The target is the RsbT co-antagonist protein RsbRC, from Bacillales.

Target sequence: MQVAEKFYEFMSERTWQLTENWYDSLDKSDPSGVYASTDSKVIETLKRQNHEFHERFCVLFKEEGKDALCNFEQWIEEIAQDEEHLKTPTHFILREFFRTQDQYLDILKEFIDQYGSVNSSEQIEDLRDLIIKTFSIVISKFAEENYAYSQRRLNSQQEMIQELSSPVILLNKKSGVLPLIGDIDTARARYILENTLAACVDKDLEHLFIDLSGVVMVDTMVAQQLFQIIDSLNLIGVKSTLSGIRPEIAQTAVQLGVSFENISVTSTLERALNEKTVK

Starting minibinder sequence: QSERERLIAALITAYRLLQLILKYMKDDDDDDDDEEFREESIEQLEKYMDVVKKKLFELGLSDDEFEEIFENQ

Structure prediction before any mutation:
């Protein structure tokens, strides 16, 4: 009987015990992520995921030459995209991989203590090498997938802000609304100016409502560019009403010496829209 | 994580603003010279609202959360 097949049988009988021992010894002192959860459904899923790792790993001892990466592909993909694991600092997840590797090396030591007199040193070293190599492959692939997924989410969030483009929404033949949303840097402010002027000319607008309530962060340079939009609109005969102005923007406008003679200001867009002079 | 929460908050604010504009455009029972113009503008606004809604769901907002936030007055 091959040593690897005997170890497969030894380990397969102990997979739930590995999961329970691992879970019972988790460091829960940091509330971040999945390991500190008190939600019974989250805990049940976490234990099932850990146990599935053991089941997939065991196959490698029974099926000589089986590709570790192929065997773990779906499991890695699940963990790398799992919402509870995405909330977990990556170094906690790596810590738990290494703790699991220690469990495997310990269980190999128990196997040797029971069956070592009938097995060669070379056969035992091959099992140890398989454990170490397999964890290296799985950890590396997980880190790659986790990084790739995180970058895709970050890029998608940035692209979504840019795709929101701040269109001029036409209320009637004479007026429109420019809802400014998200972070506005210098490049985006320039794009907004160009697009807004073009839309106002193309649609022959007389009035533009500009709402700032969705703006997250505005520095002095960006604020100056936003008020340049208003000045440019005035030059082409478009009057502006501002709404949703936070105190920081108002203070910047005063410091820049902005003239409010051609600018109406209201606290909310709803108030601005309810004025009779605008429709 | 903090940036995800900020983005969700900004998109919620944006969707509320778009709902307000839509309500204003639909409640305008004045004698408009151009019903076709208003229908086109409403269609454009609704399309933009769908873009914002889709992004909220991509960020993890549930259908129940969306209804709780936006379907109550």
């Amino acid at each position: 009987m091959q040593v690897a097949e005997k170890f497969y049988e030894f380990m397969s009988e102990r997979t739930w015990q590995l999961t329970e021992n691992w879970y019972d010894s988790l460091d829960k002192s940091d509330p971040s992520g999945v390991y500190a959860s008190t939600d019974s459904k989250v805990i049940e899923t976490l234990k099932r995921q850990n146990h599935e790792f053991h089941e997939r790993f065991c196959v490698l001892f029974k099926e000589e030459g089986k590709d570790a990466l192929c065997n773990f592909e779906q499991w890695i993909e699940e963990i790398a995209q799992d919402e509870e694991h995405l909330k977990t600092p990556t170094h906690f997840i790596l810590r738990e991989f290494f703790r699991t590797q220690d469990q495997y090396l310990d269980i190999l030591k128990e196997f040797i203590d029971q069956y070592g007199s009938v097995n060669s040193s070379e056969q035992i070293e091959d099992l140890r090498d398989l454990i170490i190599k397999t964890f290296s492959i799985v950890i590396s692939k997980f880190a790659e997938e986790n990084y790739a997924y995180s970058q895709r989410r970050l890029n998608s969030q940035q692209e979504m802000i840019q795709e929101l483009s701040s269109p001029v929404i036409l209320l009637n033949k004479k007026s429109g609304v420019l809802p400014l949303i998200g972070d506005i840097d210098t490049a985006r402010a320039r794009y907004i100016l160009e697009n807004t002027l073009a839309a106002c000319v193309d649609k022959d607008l007389e009035h533009l409502f500009i709402d700032l309530s969705g703006v997250v962060m505005v520095d002095t340079m960006v604020a100056q560019q936003l008020f340049q939009i208003i000045d440019s609109l005035n030059l082409i005969g478009v009057k502006s009403t501002l709404s949703g102005i936070r105190p920081e923007i108002a203070q910047t406008a005063v410091q820049l010496g902005v003239s409010f003679e051609n600018i109406s200001v209201t606290s909310t867009l709803e108030r601005a829209l309810n004025e009779k002079t605008v429709k | 994580q903090s940036e995800r929460e900020r983005l969700i908050a900004a998109l919620i604010t944006a969707y509320r603003l778009l709902q307000l504009i839509l309500k204003y455009m639909k409640d305008d029972d004045d004698d408009d010279d151009d019903e076709e113009f208003r229908e086109e503008s409403i269609e454009q606004l609704e399309k933009y609202m769908d873009v914002v809604k889709k992004k909220l769901f991509e960020l993890g907002l549930s259908d129940d959360e969306f209804e709780e936030i936006f379907e109550n007055q």

All structures and effects on binding described here are computed predictions, not measurements.

## Mutant 1: A14V/F37L

The predicted effect of A14V/F37L is neutral, so the starting design remains the current lead. In the binder's first helix, valine at position 14 rests against target I181 just as alanine does, and reaches nothing new. In the second helix, binder F37 lies across target L170, N172 and K173, whereas the smaller leucine keeps only K173. The full spread of the aromatic ring appears dispensable in this pairing.

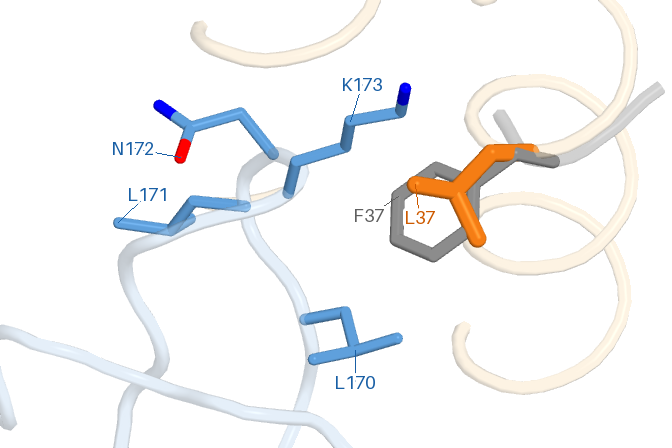
F37L beside target L170, L171, N172 and K173, with the old side chain in gray, the new one in orange and the target's residues in blue. These views use one predicted model apiece and draw its polar contacts as dashes; some don't hold up in repeat predictions, and the text doesn't count them.

## Mutant 2: A14L/L18F

A14L/L18F has a positive predicted effect and becomes the current lead. Both mutations enlarge nonpolar side chains on the first helix. Binder L14 keeps target I181 and extends to L164 and P179, which neither alanine nor valine reaches. Binder F18 settles against target I169, which leucine only grazes.

Nearby, binder L20 gains target L273, while binder L17 loses target P179 and binder Y48 loses its hydrogen bond to the backbone of target L164. Fuller coverage of this hydrophobic surface probably outweighs the losses, though the two mutations' contributions cannot be separated.

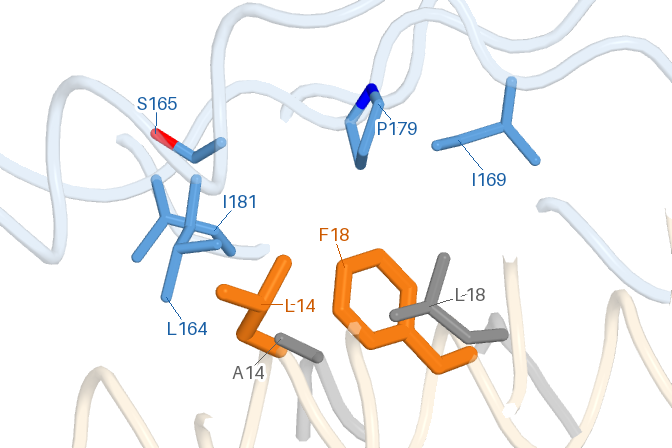
A14L and L18F among target L164, S165, I169, P179 and I181.

## Mutant 3: E3D/L7D

For E3D/L7D the predicted effect is negative, and the lead is unchanged. Near the start of the first helix, binder L7 lies against target Q158 and I161, while binder E3 only brushes target Q151, L154 and Q158. Neither aspartate holds a lasting contact. Losing the leucine is the likelier cost, since a short, charged side chain is a poor partner for the hydrocarbon of target I161.

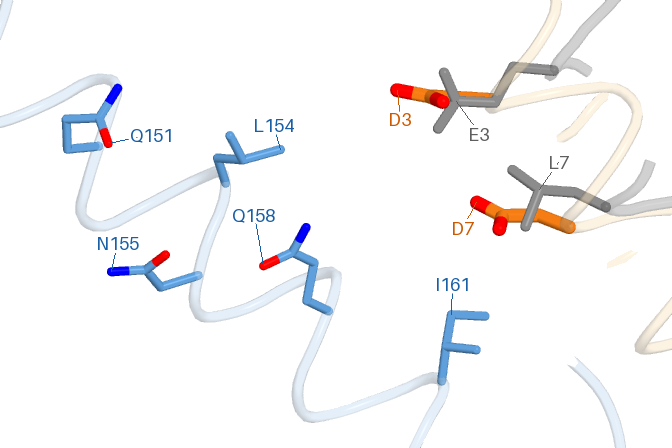
E3D and L7D with target Q151, L154, N155, Q158 and I161.

## Mutant 4: R6F/T13D

R6F/T13D is dropped because its predicted effect is negative. On the first helix, binder R6 gives up a salt bridge with target D183, and the phenylalanine meets target V216 instead. Binder T13 sits loosely by target I181, S213 and G214, and aspartate there has no stable partner. The cost could come from the broken charge pair, from placing a carboxylate near nonpolar target I181, or from both.

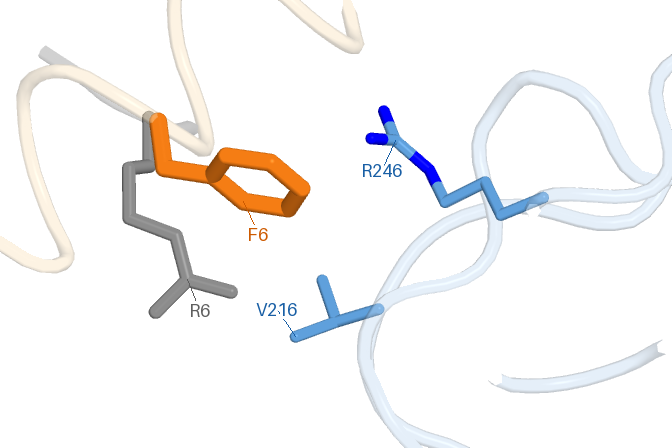
R6F near target V216 and R246, with the old binder superimposed on the new pose.

## Mutant 5: F18W/F37Y

The prediction for F18W/F37Y is negative, so both phenylalanines stay. Tryptophan at binder position 18 contacts target L164 in place of I169, suggesting that the larger ring cannot sit where phenylalanine does. Tyrosine at binder position 37 retains target L170 and K173 but loses N172. Either shift could account for the result.

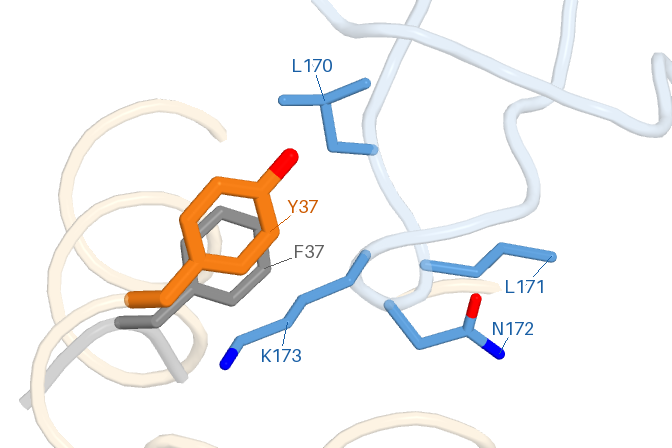
F37Y alongside target L170, L171, N172 and K173.

## Mutant 6: A10Q/K55Q

A10Q/K55Q gives a positive predicted effect, and both mutations carry forward. In the first helix, binder A10 hardly reaches target I181, but glutamine is long enough to lie against it. In the second, binder Q55 keeps the lysine's contact with target M160 while shedding the positive charge. Binder E3 also gains target L154, and binder L59 gains target Q157. The benefit may therefore be spread over closer packing by both helices.

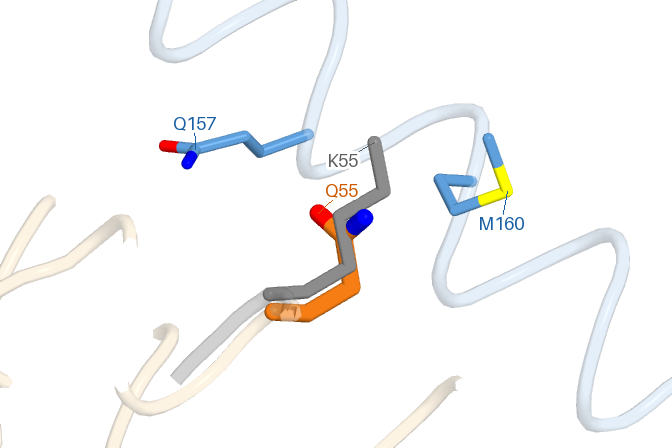
K55Q next to target Q157 and M160.

## Mutant 7: Q10E/M25I

Q10E/M25I comes out neutral in the prediction and is not kept. Binder E10 holds target I181 and adds the neighboring loop residue G182. At the end of the first helix, binder I25 rests on target L171, which methionine only skims in the current lead. Binder F37 also gains target L171, and binder S41 forms a hydrogen bond to the backbone of target L170. The contacts do not explain why these additions bring no gain.

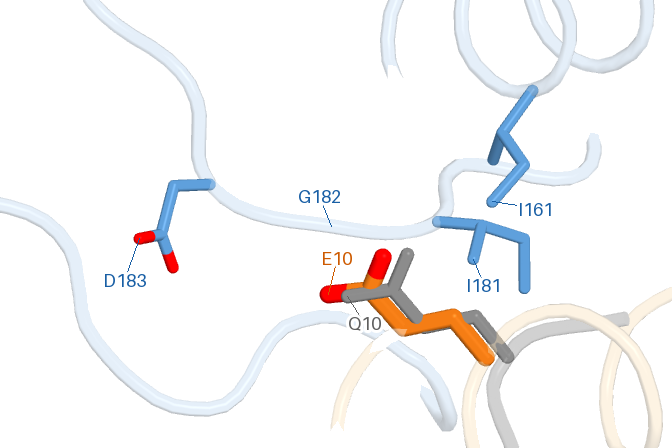
Q10E with target I161, I181, G182 and D183.

## Mutant 8: L7D/L17Q

With L7D/L17Q, the predicted effect is negative and the current lead stands. Binder L7 spans target L154, Q158 and I161, and aspartate again fails to engage. Midway along the first helix, binder L17 presses against target D211 and L269, while glutamine makes only glancing contact.

The losses spread: binder E3 leaves target L154, binder Q10 leaves target I181, and binder R6 loses its salt bridge to target D183, although binder M25 gains target L171. Replacing both leucines with polar residues plausibly loosens the front of the helix.

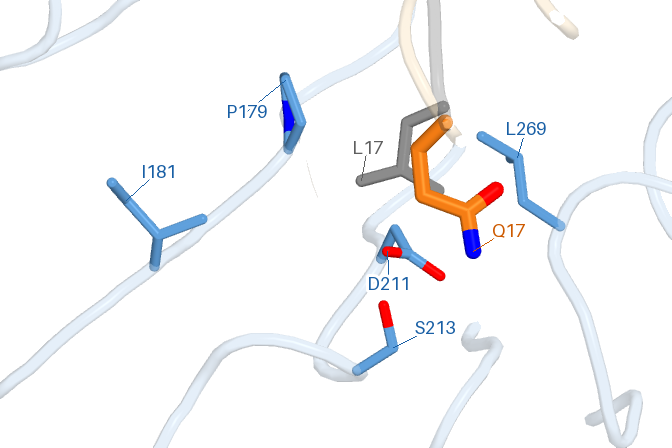
L17Q amid target P179, I181, D211, S213 and L269.

## Mutant 9: L17N/I21F

L17N/I21F has a negative predicted effect and is discarded. The short, polar asparagine at binder position 17 only grazes the leucine's partners, target D211 and L269. One turn along, binder F21 keeps the isoleucine's contacts with target I169, L171, V177 and L269 and adds P179 and L273. Binder L14 loses target P179, while binder M25 gains target L171.

The ring's wider reach is not enough to carry the pair. Weaker packing at position 17 may be responsible, or the phenylalanine may crowd its neighbors.

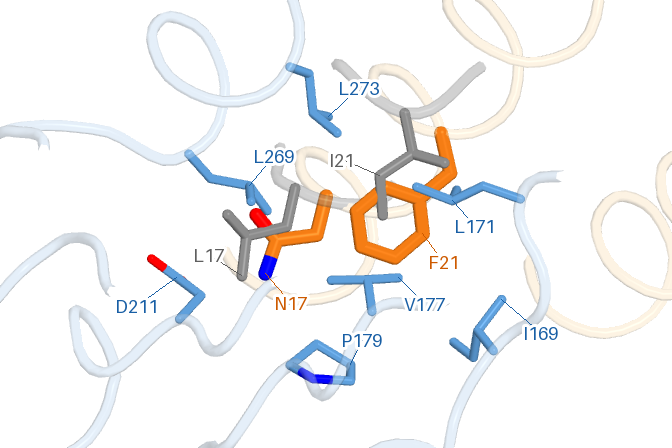
L17N and I21F against target I169, L171, V177, P179, D211, L269 and L273.

## Mutant 10: L20I/D28N

The predicted effect of L20I/D28N is positive, making it the current lead. On the first helix, binder I20 keeps target L269 and E270 but lets go of L273. In the binder's connecting loop, D28 is marginally in touch with target N172, and asparagine has no persistent contact. Binder D34 also loses its salt bridge to target K173.

These contacts do not explain the improvement. Removing one charge from an aspartate-rich loop might ease repulsion within the binder, but that is conjecture.

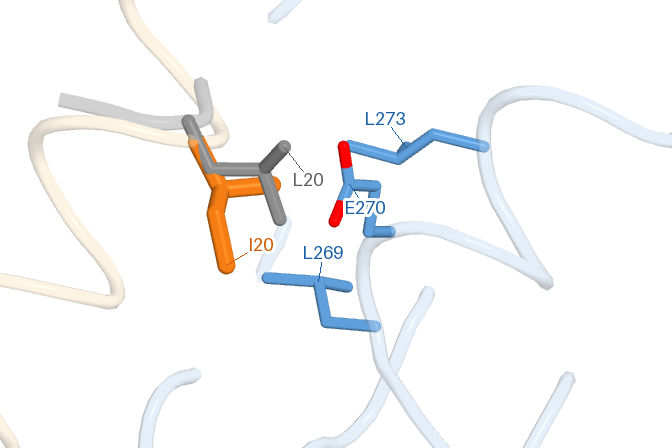
L20I beside target L269, E270 and L273.

## Mutant 11: Y24E/L59T

Y24E/L59T is predicted to be neutral, leaving the lead as it is. Late in the first helix, binder E24 preserves the tyrosine's contacts with target L171 and L273 and adds a salt bridge to target K276. On the second helix, the shorter T59 nearly loses target Q157. Binder L7 picks up that glutamine, and target I169 passes from binder Y48 to binder I21. The gains and losses may simply cancel.

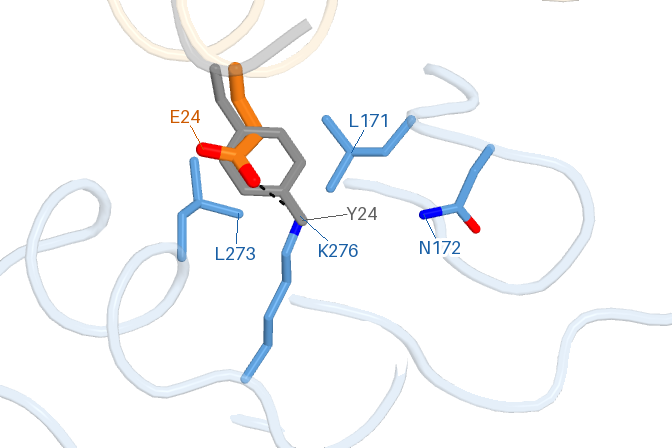
Y24E with target L171, N172, L273 and K276.

## Mutant 12: Q10I/Q55V

Q10I/Q55V yields a negative predicted effect, so both glutamines remain. Binder I10 contacts target I181 and G182, much as glutamate does in mutant 7, but binder V55 falls almost out of reach of target M160. Binder T13 loses target I181, target I169 again switches from binder Y48 to I21, and binder D34 regains its salt bridge with target K173.

Valine may be too short for a contact that lysine and glutamine both make. Both new residues are also beta-branched, which generally suits a helix less well than glutamine.

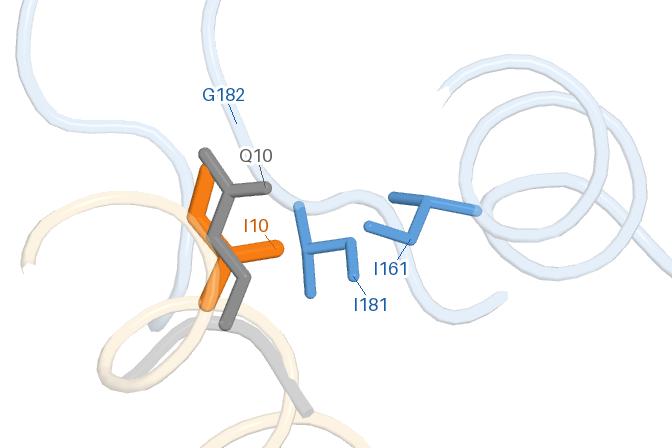
Q10I near target I161, I181 and G182.

## Mutant 13: E3L/S41N

For E3L/S41N the predicted effect is positive, and this mutant takes over as the current lead. Binder position 3 trades a hydrogen bond with target Q158 for nonpolar packing against target L154. In the second helix, binder N41 only brushes target L170, as serine does. Binder D33 gains a hydrogen bond to the backbone of target K173, while binder Y48 and V51 lose target L164 and M160, respectively.

Pairing two leucines may be worth more than a hydrogen bond that competes with water, although a contribution from S41N cannot be excluded.

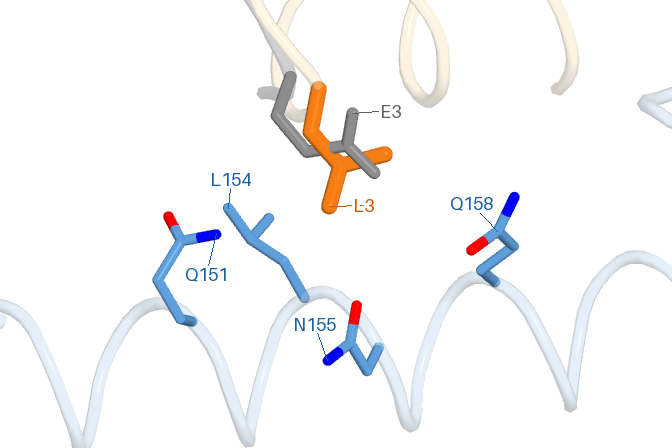
E3L facing target Q151, L154, N155 and Q158.

## Mutant 14: M25I/L45V

M25I/L45V has a neutral predicted effect and is not adopted. In the current lead, binder M25 already rests on target L171, and isoleucine does the same. Position 45, in the binder's second helix, stays at the fringe of target I169 with either side chain. Binder I21 gains target I169 and L171, but these conservative swaps seem to leave the overall fit much as it is.

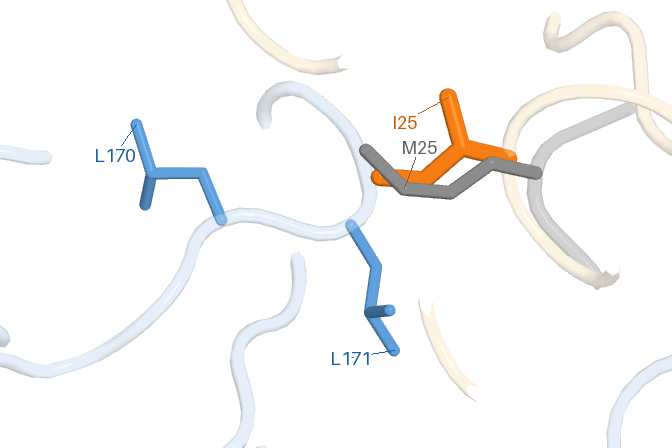
M25I next to target L170 and L171.

## Mutant 15: F37Y/K54Q

The prediction for F37Y/K54Q is neutral, and neither mutation carries forward. This time binder Y37 retains target N172 and K173 and loses L170. Binder position 54, on the second helix, has no regular partner on the target as either lysine or glutamine. Tolerance of tyrosine here points toward F18W as the problem in mutant 5, though the two backgrounds differ.

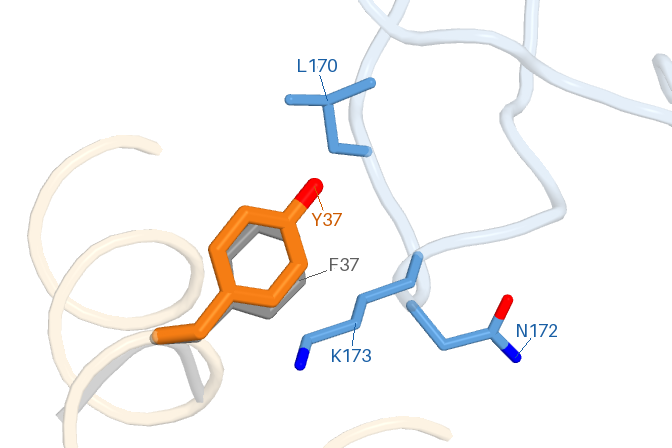
F37Y against target L170, N172 and K173.

## Mutant 16: D33E/E58D

D33E/E58D leaves the lead in place, with a neutral predicted effect. Both mutations keep the charge and alter the length. In the binder's loop, E33 still touches target N172 but loses the hydrogen bond to the backbone of target K173. On the second helix, binder E58 only skirts target R153 and Q157, whereas D58 makes a backbone hydrogen bond to that arginine. Binder Q55 loses its hydrogen bond to target Q157. These polar contacts may be individually cheap or may offset one another.

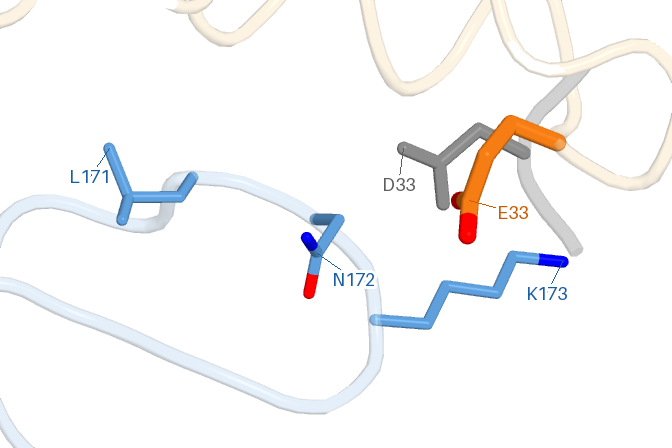
D33E by target L171, N172 and K173.

## Mutant 17: T13V/M25I

The predicted effect of T13V/M25I is neutral, so the current lead is retained. Valine replaces the hydroxyl of binder T13 with a methyl group and keeps its contact with target I181, suggesting that the hydroxyl matters little. Binder I25 again takes the methionine's place on target L171, and binder I21 gains target I169 without evident benefit.

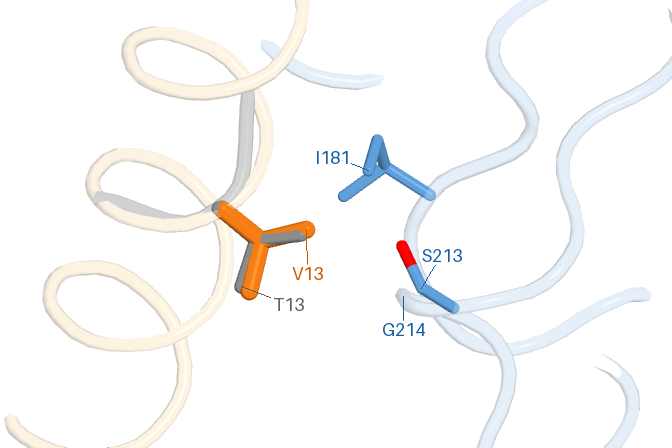
T13V with target I181, S213 and G214.

## Final design

The best design overall is mutant 13, which carries E3L/A10Q/A14L/L18F/L20I/D28N/S41N/K55Q. Relative to the starting design, the combined predicted effect is large and positive.

Final sequence: QSLRERLIAQLITLYRLFQIILKYMKDNDDDDDDEEFREENIEQLEKYMDVVKKQLFELGLSDDEFEEIFENQ

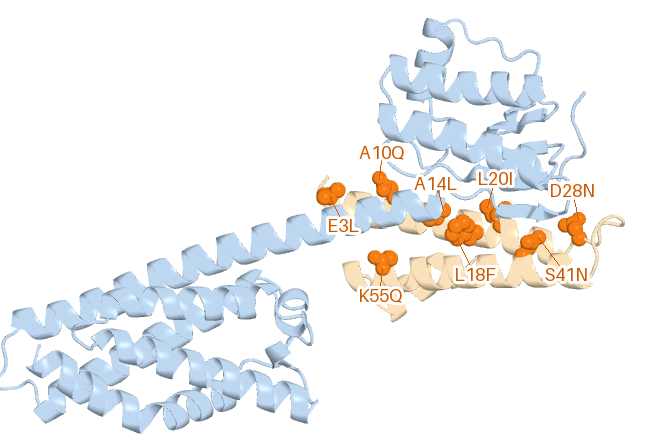
The whole final complex, with the target in pale blue, the binder in pale orange and side chains that differ from the start as orange spheres.

## What this target wants from a binder

The predictions favor a long, largely hydrophobic face on the binder's first helix, though each preference is inferred from paired mutations. Leucines at binder positions 3 and 7 cover the target helix around L154 and I161. Binder L14 bridges target L164, P179 and I181, with binder Q10 and a small residue at 13, threonine or valine, also meeting I181. Binder L17, I20 and I21 supply aliphatic packing around target L269. Phenylalanine is favored at binder position 18 together with L14, although it is not among the final design's firm contacts.

On the second helix, the predictions favor a side chain at 55 long enough to reach target M160, such as glutamine, which also hydrogen-bonds to target Q157. The region around target L170 to K173 is more permissive, accepting tyrosine or glutamate at binder position 24, methionine or isoleucine at 25, and phenylalanine, leucine or, in one background, tyrosine at 37.

The predictions chiefly disfavor designs that replace binder L7 with aspartate or L17 with a polar amide. They also count against R6F/T13D, Q10I/Q55V and probably tryptophan at 18. Additional contacts alone do not reliably improve predicted binding, so preserving the first helix's nonpolar packing appears to come first.